Mutations in a minibinder against ParG from Cyanobacteriota

Target sequence: MSLCKNLGMAKETTMHVVIPAELKKEFKSSCVLEGVNMSQVVCELIQEWLDRRKAKTDKPNEPRNS

Starting binder sequence: SEEEEEEGGAARALAFLLRLLSVPKDQVTEEEARRLAEEAKEIIPEIRRTLSSKTARVLVRIITTAVAKIAAAAGSSAVELLS

Structure prediction before any mutation:
């Protein structure tokens, strides 16, 4: 179940966020320097946050393609 | 309840970074910088434990850079930095 995030590439979308400019610069620079995708990092951060909240309640498995 | 501990590496790290960006660097003291560095030392292992190695490296780099900038600002007369 926790591996479904690796399979979410089939349908992509975008979102617009407003963040402090300094944070954005450091995030982008750090991703470049570590050789990782910004989108991958954002997805993992969001997933971790969602997993934490779901740990307080039952885990809904609705976002999967099944 | 311990919901605060469930803030996890990602949420905790981002909240910490926002606090670091809010530090008035022209007024930060050496003691404040040292305390922030110690807090970072506690947050970094949690990040490595909860996130993938690549994501953890990104967050650790961002945190370390932000803390170093604060330490440099605080210690313009004292070059002993938190690192």
């Amino acid at each position: 179940m926790s591996l479904c995030k690796n399979l979410g590439m089939a349908k992509e979308t975008t979102m617009h966020v407003v963040i402090p400019a300094e944070l954005k610069k450091e995030f982008k620079s750090s991703c470049v320097l570590e050789g990782v995708n910004m989108s991958q990092v954002v997805c993992e951060l969001i997933q971790e946050w969602l997993d934490r909240r779901k740990a307080k309640t039952d885990k809904p498995n609705e976002p999967r393609n099944s | 309840s311990e919901e605060e501990e469930e803030e996890g590496g990602a949420a905790r790290a981002l909240a910490f970074l926002l606090r670091l960006l809010s530090v008035p660097k022209d007024q930060v003291t050496e003691e404040e910088a040292r305390r922030l560095a110690e807090e970072a030392k506690e947050i970094i292992p949690e990040i490595r434990r909860t996130l993938s190695s690549k994501t953890a490296r990104v967050l650790v780099r961002i945190i370390t850079t932000a803390v170093a900038k604060i330490a440099a600002a605080a210690g313009s007369s004292a070059v002993e930095l938190l690192s």

Every structure and outcome here is a computed prediction, not a laboratory measurement.

Design 1. Glutamine in place of the binder's Leu59, computed against the starting design, is negative for binding. Leu59, in helix 4, rests against target Leu45, and the mutant has no reliable pose. A polar amide is probably a poor substitute in this hydrophobic pairing. The starting design remains the parent.

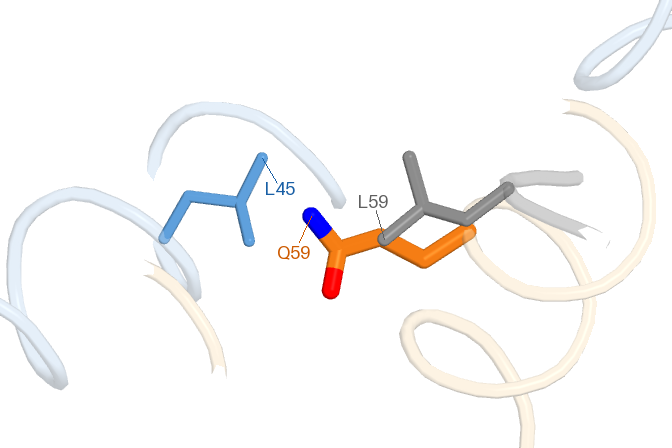
Glutamine in place of Leu59 near target Leu45, with the old side chain gray, the new one orange and the target's residues blue. Here and below, any dashes link polar atoms that lie close in one sampled model; the description keeps to bonds found in a majority of the models.

Design 2. What serine in place of Glu7 and glutamate in place of Arg61 do together is sharply reduce predicted binding. Binder Glu7, in a loop, only grazes target Arg52, while Arg61 in helix 4 lies against target Ser30 and Leu33 and forms a salt bridge with Glu34. No dependable pose emerges. Repulsion from Glu34 is a plausible cause, but neither mutation is tested alone. Both are dropped.

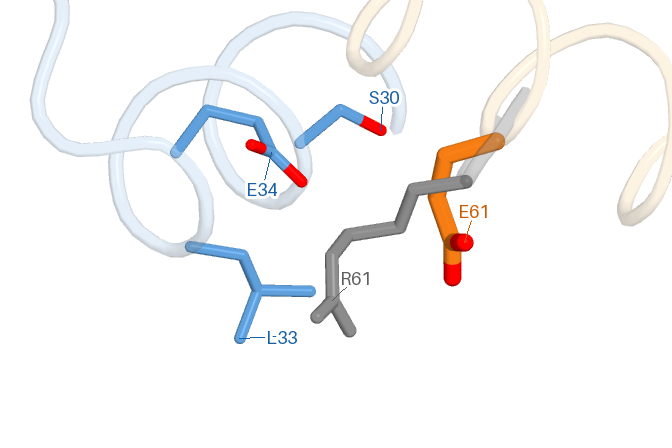
Glutamate in place of Arg61, with target Ser30, Leu33 and Glu34.

Design 3. Here is what isoleucine in place of Thr64 does to this binder: it raises predicted affinity. Neither side chain at this helix 4 position keeps contact with the target, though binder Val58 now reaches target Val36. The benefit may be indirect, with a more hydrophobic residue steadying the binder's fold. This design becomes the parent.

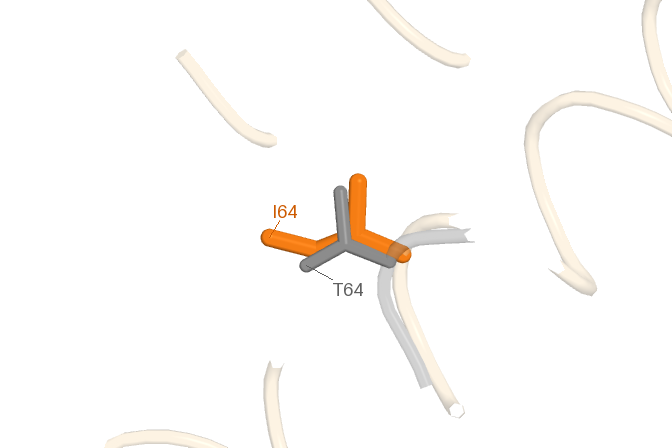
Isoleucine in place of Thr64, with no target residue close enough to draw.

Design 4. Phenylalanine in place of Leu51 is expected to weaken binding. In the loop before helix 4, the ring meets the same target residues as the leucine: Glu44, Leu45 and Glu48. Nearby, binder Thr55 trades target Leu45 for Val41, and binder Arg61 settles against target Glu34. The rigid ring may fit less well and displace its neighbors. Leu51 stays.

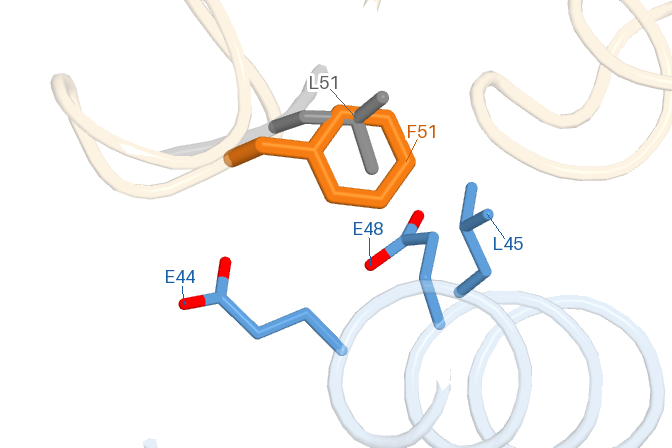
Phenylalanine in place of Leu51, with target Glu44, Leu45 and Glu48.

Design 5. The predicted affinity class for tryptophan in place of Leu51 is severely compromised. The indole keeps target Leu45 and Glu48 but loses Glu44, which also loses its backbone hydrogen bond from binder Ser52 and its packing with binder Thr55. Binder Arg61 again gains contact with target Glu34. The larger ring seems to pry the loop away from Glu44, and it is not kept.

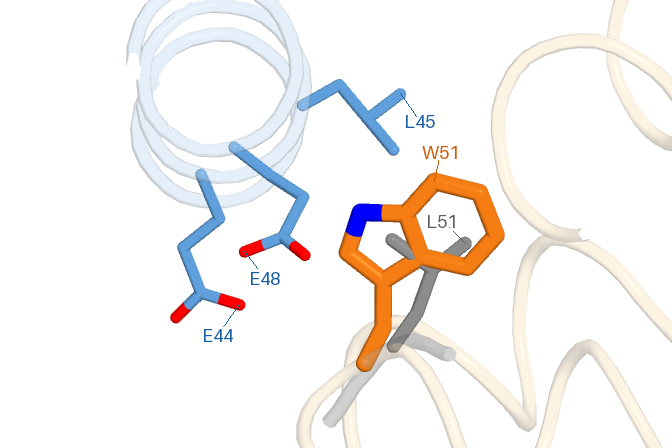
Tryptophan in place of Leu51, with target Glu44, Leu45 and Glu48.

Design 6. Valine in place of Ile62, computed against the parent, comes out negative for binding. From helix 4, isoleucine spans target Glu26, Phe27 and Ser30, whereas valine reaches only Glu26. Binder Thr65 picks up target Glu26, and binder Val58 loses target Val36. Isoleucine's extra carbon appears necessary to reach Phe27, so Ile62 stays.

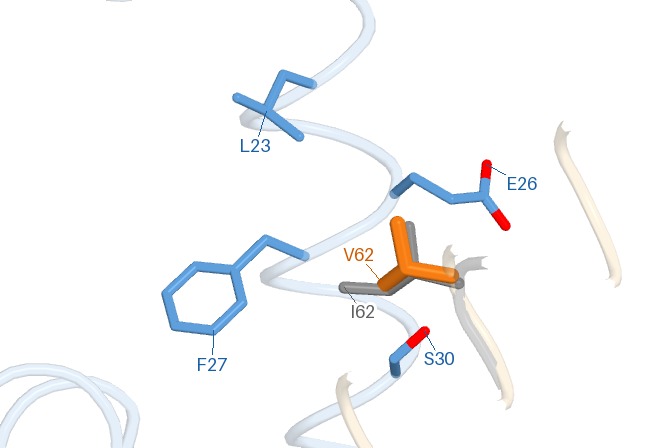
Valine in place of Ile62, with target Leu23, Glu26, Phe27 and Ser30.

Design 7. What tryptophan in place of Arg61 does, basically, is cut predicted binding steeply. The ring keeps target Ser30 but gives up Leu33 and the salt bridge with Glu34, and binder Val58 slips off target Val36. A long, flexible, positive side chain probably suits this acidic surface better than a bulky neutral one. The parent is unchanged.

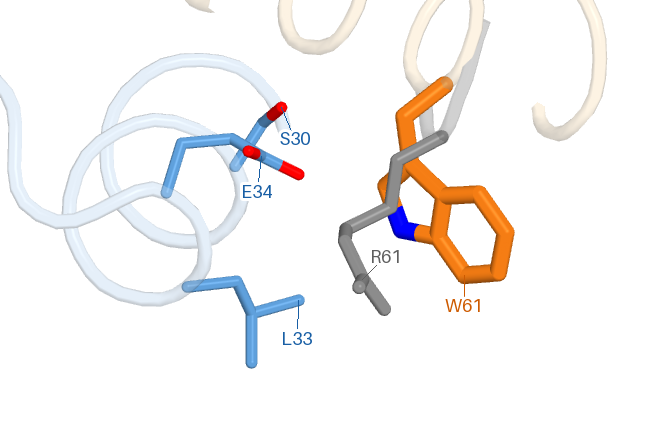
Tryptophan in place of Arg61, with target Ser30, Leu33 and Glu34.

Design 8. As for glutamate in place of Leu14, it greatly lowers modelled affinity. The leucine, in helix 2, has no lasting target contact. Glutamate forms a salt bridge with target Arg52, but the pose shifts and binder Leu21 loses target Glu22. A charge here may upset the binder's own packing or pull it out of position, outweighing the new ion pair. The mutation is dropped.

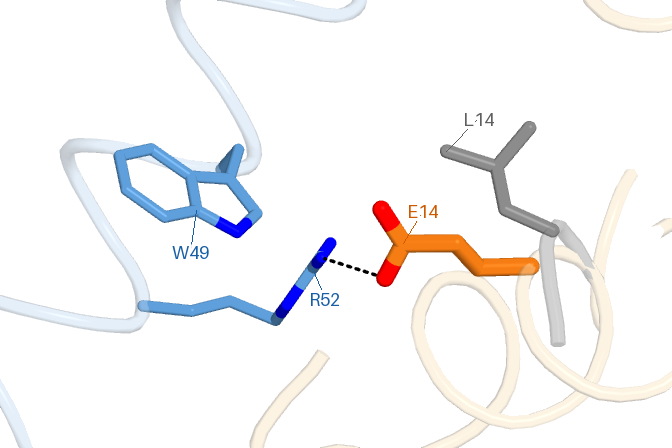
Glutamate in place of Leu14, with target Trp49 and Arg52 and the old binder laid onto the new pose.

Design 9. Histidine in place of Leu51 is expected to weaken binding greatly. It touches and hydrogen-bonds to target Glu48 but leaves Glu44 and Leu45. The binder also loses the Ser52 backbone hydrogen bond and Thr55 packing with target Glu44, and the Val58 contact with target Ser30, while its Arg61 gains contact with target Glu34. With every ring tried here faring worse, leucine's flexible aliphatic shape seems to matter, and it stays.

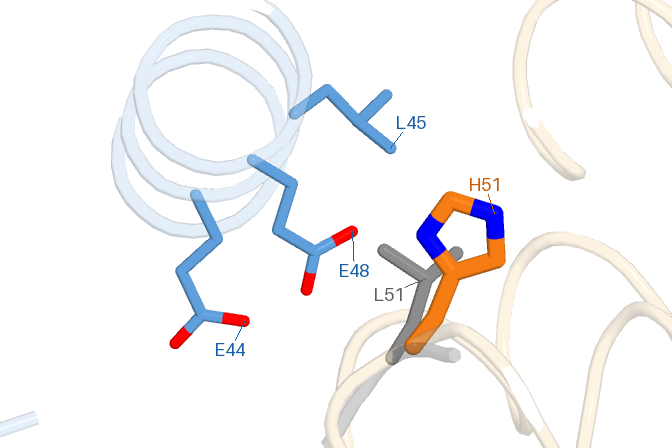
Histidine in place of Leu51, with target Glu44, Leu45 and Glu48.

Design 10. The predicted affinity class for threonine in place of Glu2 is essentially unaltered. Neither residue at this helix 1 position holds on to the target, so removing the charge presumably matters little. The parent keeps Glu2.

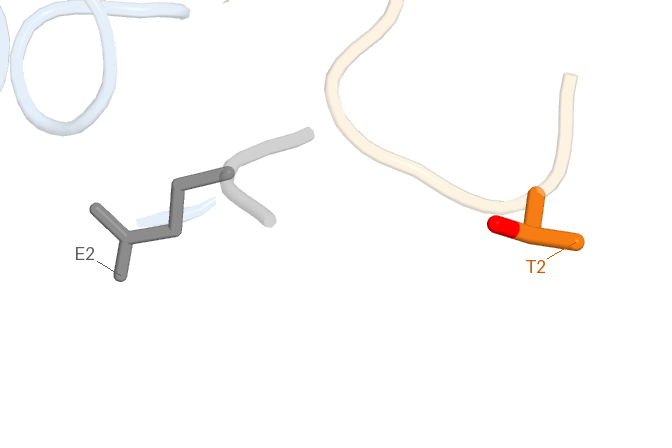
Threonine in place of Glu2, with the old binder laid onto the new pose and no target residue close enough to draw.

Design 11. Tyrosine in place of Val58 with histidine in place of Ile62, computed against the parent, is strongly negative for binding. In the parent, Val58 nestles among target Phe27, Ser30, Cys31, Glu34 and Val36, and Ile62 covers target Glu26, Phe27 and Ser30. The mutant cannot be placed with confidence. The rings probably crowd this close fit along helix 4, though their separate effects are unknown. Neither is kept.

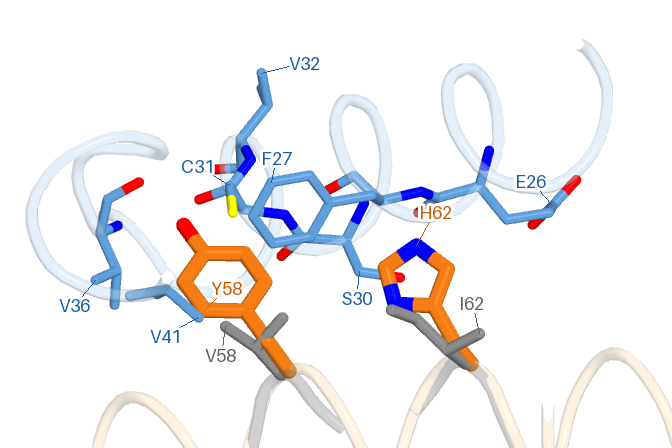
Tyrosine in place of Val58 and histidine in place of Ile62, laid onto the parent's pose, with target Glu26, Phe27, Ser30, Cys31, Val32, Val36 and Val41.

Design 12. What leucine in place of Glu7 does is boost predicted binding. The loop glutamate only brushes target Arg52, and the leucine makes no consistent target contact, so the contacts do not explain the gain. This design, carrying Leu7 and Ile64, becomes the parent.

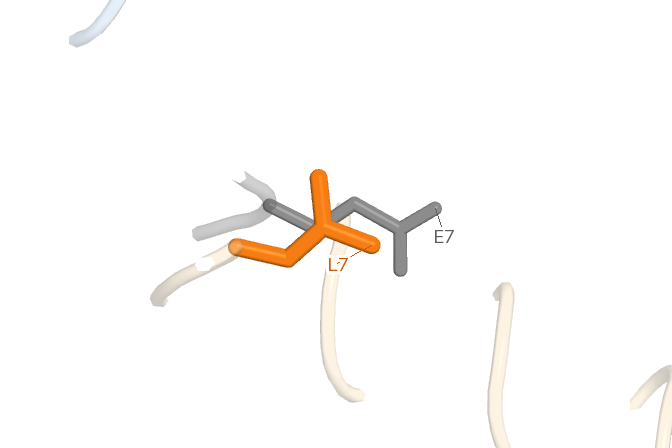
Leucine in place of Glu7, with no target residue close enough to draw.

Design 13. Here is what glycine in place of Ala10 does: it lowers predicted affinity. In helix 2, Ala10 sits against target Leu45 and Glu48 and makes a backbone hydrogen bond to Glu48. Glycine hardly reaches either. Binder Gly9 takes over the hydrogen bond, but binder Thr50 loses target Glu48. The methyl group likely fills a small space and steadies the helix, so Ala10 stays.

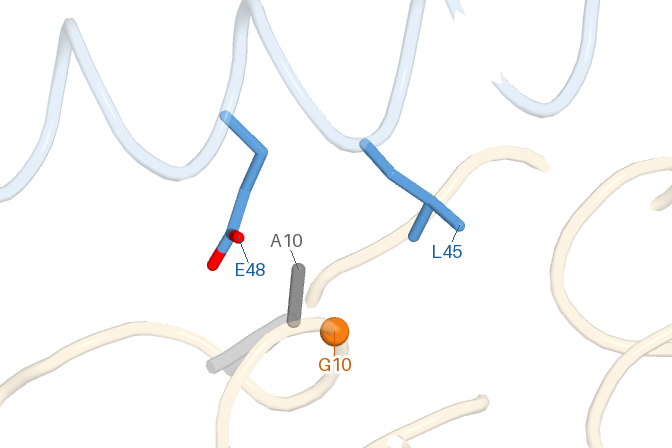
Glycine in place of Ala10, with target Leu45 and Glu48.

Design 14. Tyrosines in place of Lys54 and Val58 are expected to weaken binding severely. Both parent residues, in helix 4, touch target Val36, and Val58 also fills the space by target Phe27 and Cys31. No credible pose is found. Tyr58 is shared with design 11, which suggests crowding there, but it is never tested alone. Both mutations are dropped.

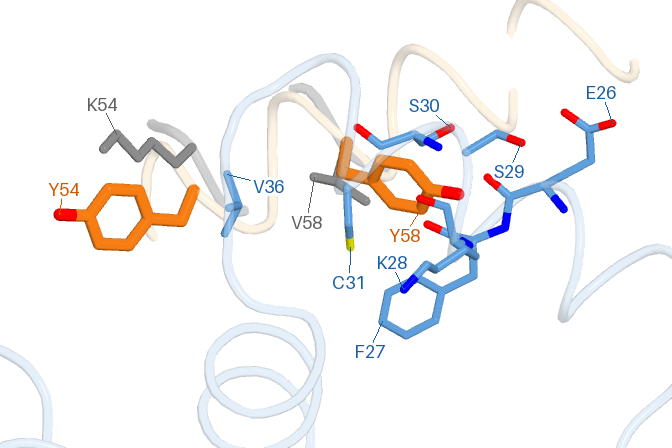
Tyrosines in place of Lys54 and Val58, laid onto the parent's pose, with target Glu26, Phe27, Lys28, Ser29, Ser30, Cys31 and Val36.

Design 15. The predicted affinity class for valine in place of Leu14 with histidine in place of Leu21 is improved. In helix 2, Val14 just reaches target Leu45, and His21 keeps the leucine's contacts with target Glu22 and Leu23. Binder Leu17 gains target Leu23, while binder Thr55 and Val58 lose target Leu45 and Val36, respectively. Helix 2 may sit better, but neither mutation can be credited alone. This design becomes the parent.

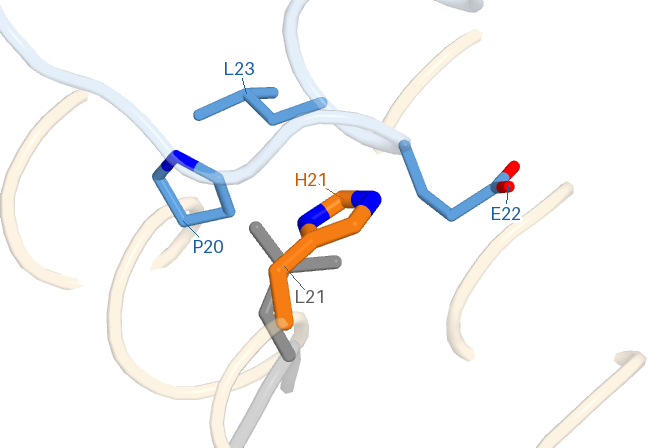
Histidine in place of Leu21, with target Pro20, Glu22 and Leu23.

Design 16. Glutamate in place of Leu18, computed against the new parent, is negative for binding. Leu18 in helix 2 leans on Pro20 in a target loop. Glutamate loses that contact, and binder Leu17 loses target Leu23. A carboxylate probably suits this nonpolar patch poorly, so Leu18 stays.

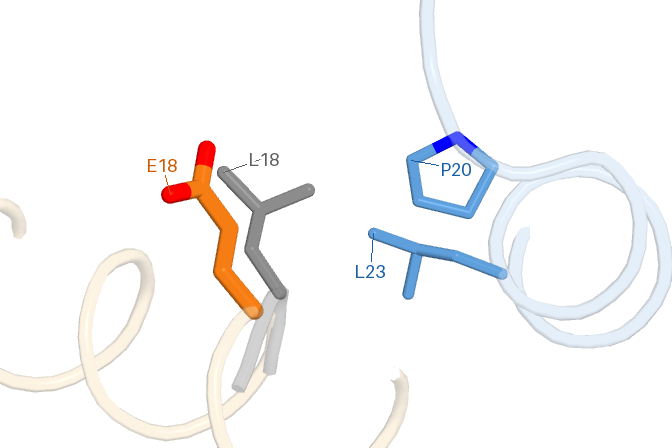
Glutamate in place of Leu18, with target Pro20 and Leu23.

Design 17. What proline in place of Ile62 does is reduce predicted binding. It keeps target Glu26 and Ser30 but, like valine, misses Phe27. Binder Val58 gains target Val41 and a backbone hydrogen bond to target Ser30, while binder Leu51 loses target Glu44. Short reach is again a likely cause, and proline may also strain helix 4. It is not kept.

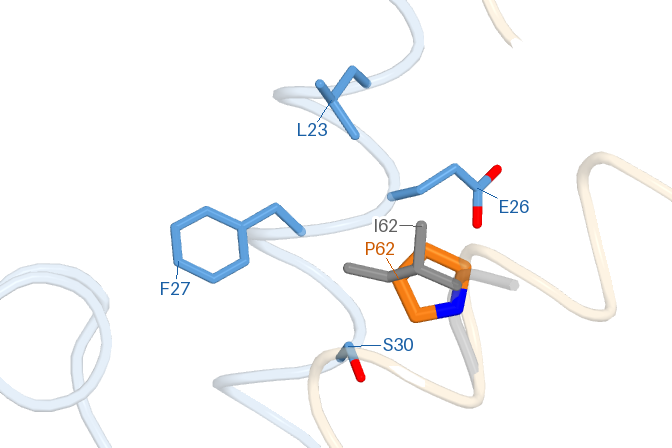
Proline in place of Ile62, with target Leu23, Glu26, Phe27 and Ser30.

Design 18. As for isoleucine in place of Val58, it keeps predicted affinity about the same. Both side chains meet target Phe27, Ser30, Cys31 and Glu34. Binder Lys54 trades target Val36 for a hydrogen bond to the target's Glu34 backbone, and binder Leu51 and Leu59 lose target Glu44 and Leu45, respectively. The site seems to tolerate an extra carbon without benefit, so Val58 stays.

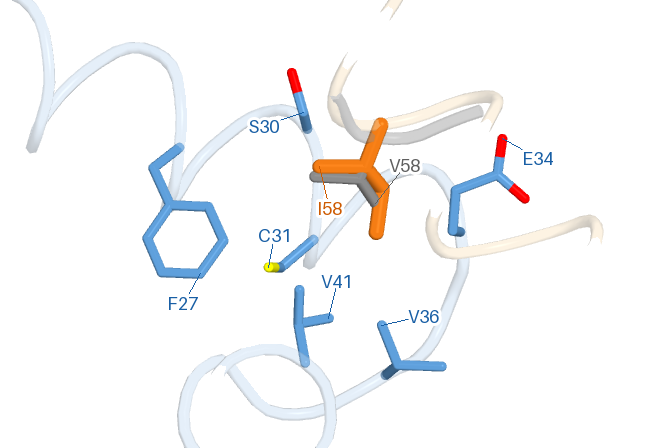
Isoleucine in place of Val58, with target Phe27, Ser30, Cys31, Glu34, Val36 and Val41.

The best overall is design 15, which carries Leu7, Val14, His21 and Ile64. It has a confidently modelled interface and is predicted to bind far better than the starting design.

Final binder sequence: SEEEEELGGAARAVAFLLRLHSVPKDQVTEEEARRLAEEAKEIIPEIRRTLSSKTARVLVRIIITAVAKIAAAAGSSAVELLS

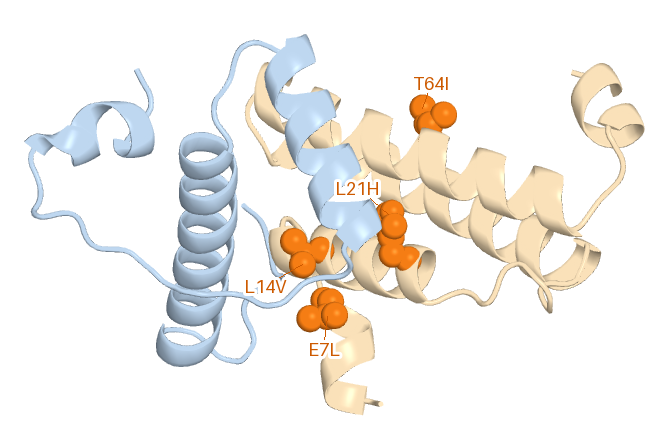
The final complex, with the target pale blue, the binder pale orange and the side chains that differ from the start shown as orange spheres.

Against ParG, the predictions favor closely fitted aliphatic side chains. On the binder, that means valine or isoleucine at 58 by target Phe27 and Cys31, and isoleucine at 62 to reach target Phe27. Binder Ala10, Leu51 and Leu59 cover target Leu45, while binder Leu17, Leu18 and His21 meet target Pro20, Glu22 and Leu23.

Around these, the favored design answers the target's glutamates with polar and positive residues. Binder Ser52 and Thr55 hydrogen-bond to target Glu44, and binder Arg57 and Lys69 form salt bridges with target Glu34 and Glu26, respectively. Arginine is preferred at binder position 61, although it ends up against target Ser30 and Leu33 without its original salt bridge. Hydrophobic residues at binder positions 7 and 64 help without steady target contact.

On the binder, the predictions disfavor rings at 51, tryptophan at 61, shorter side chains at 10 and 62, glutamine at 59, and glutamate at 14 or 18. Tyrosine at 58 and glutamate at 61 are also suspect, though each appears only alongside another mutation. A new salt bridge or hydrogen bond is not expected to help when it costs the surrounding fit.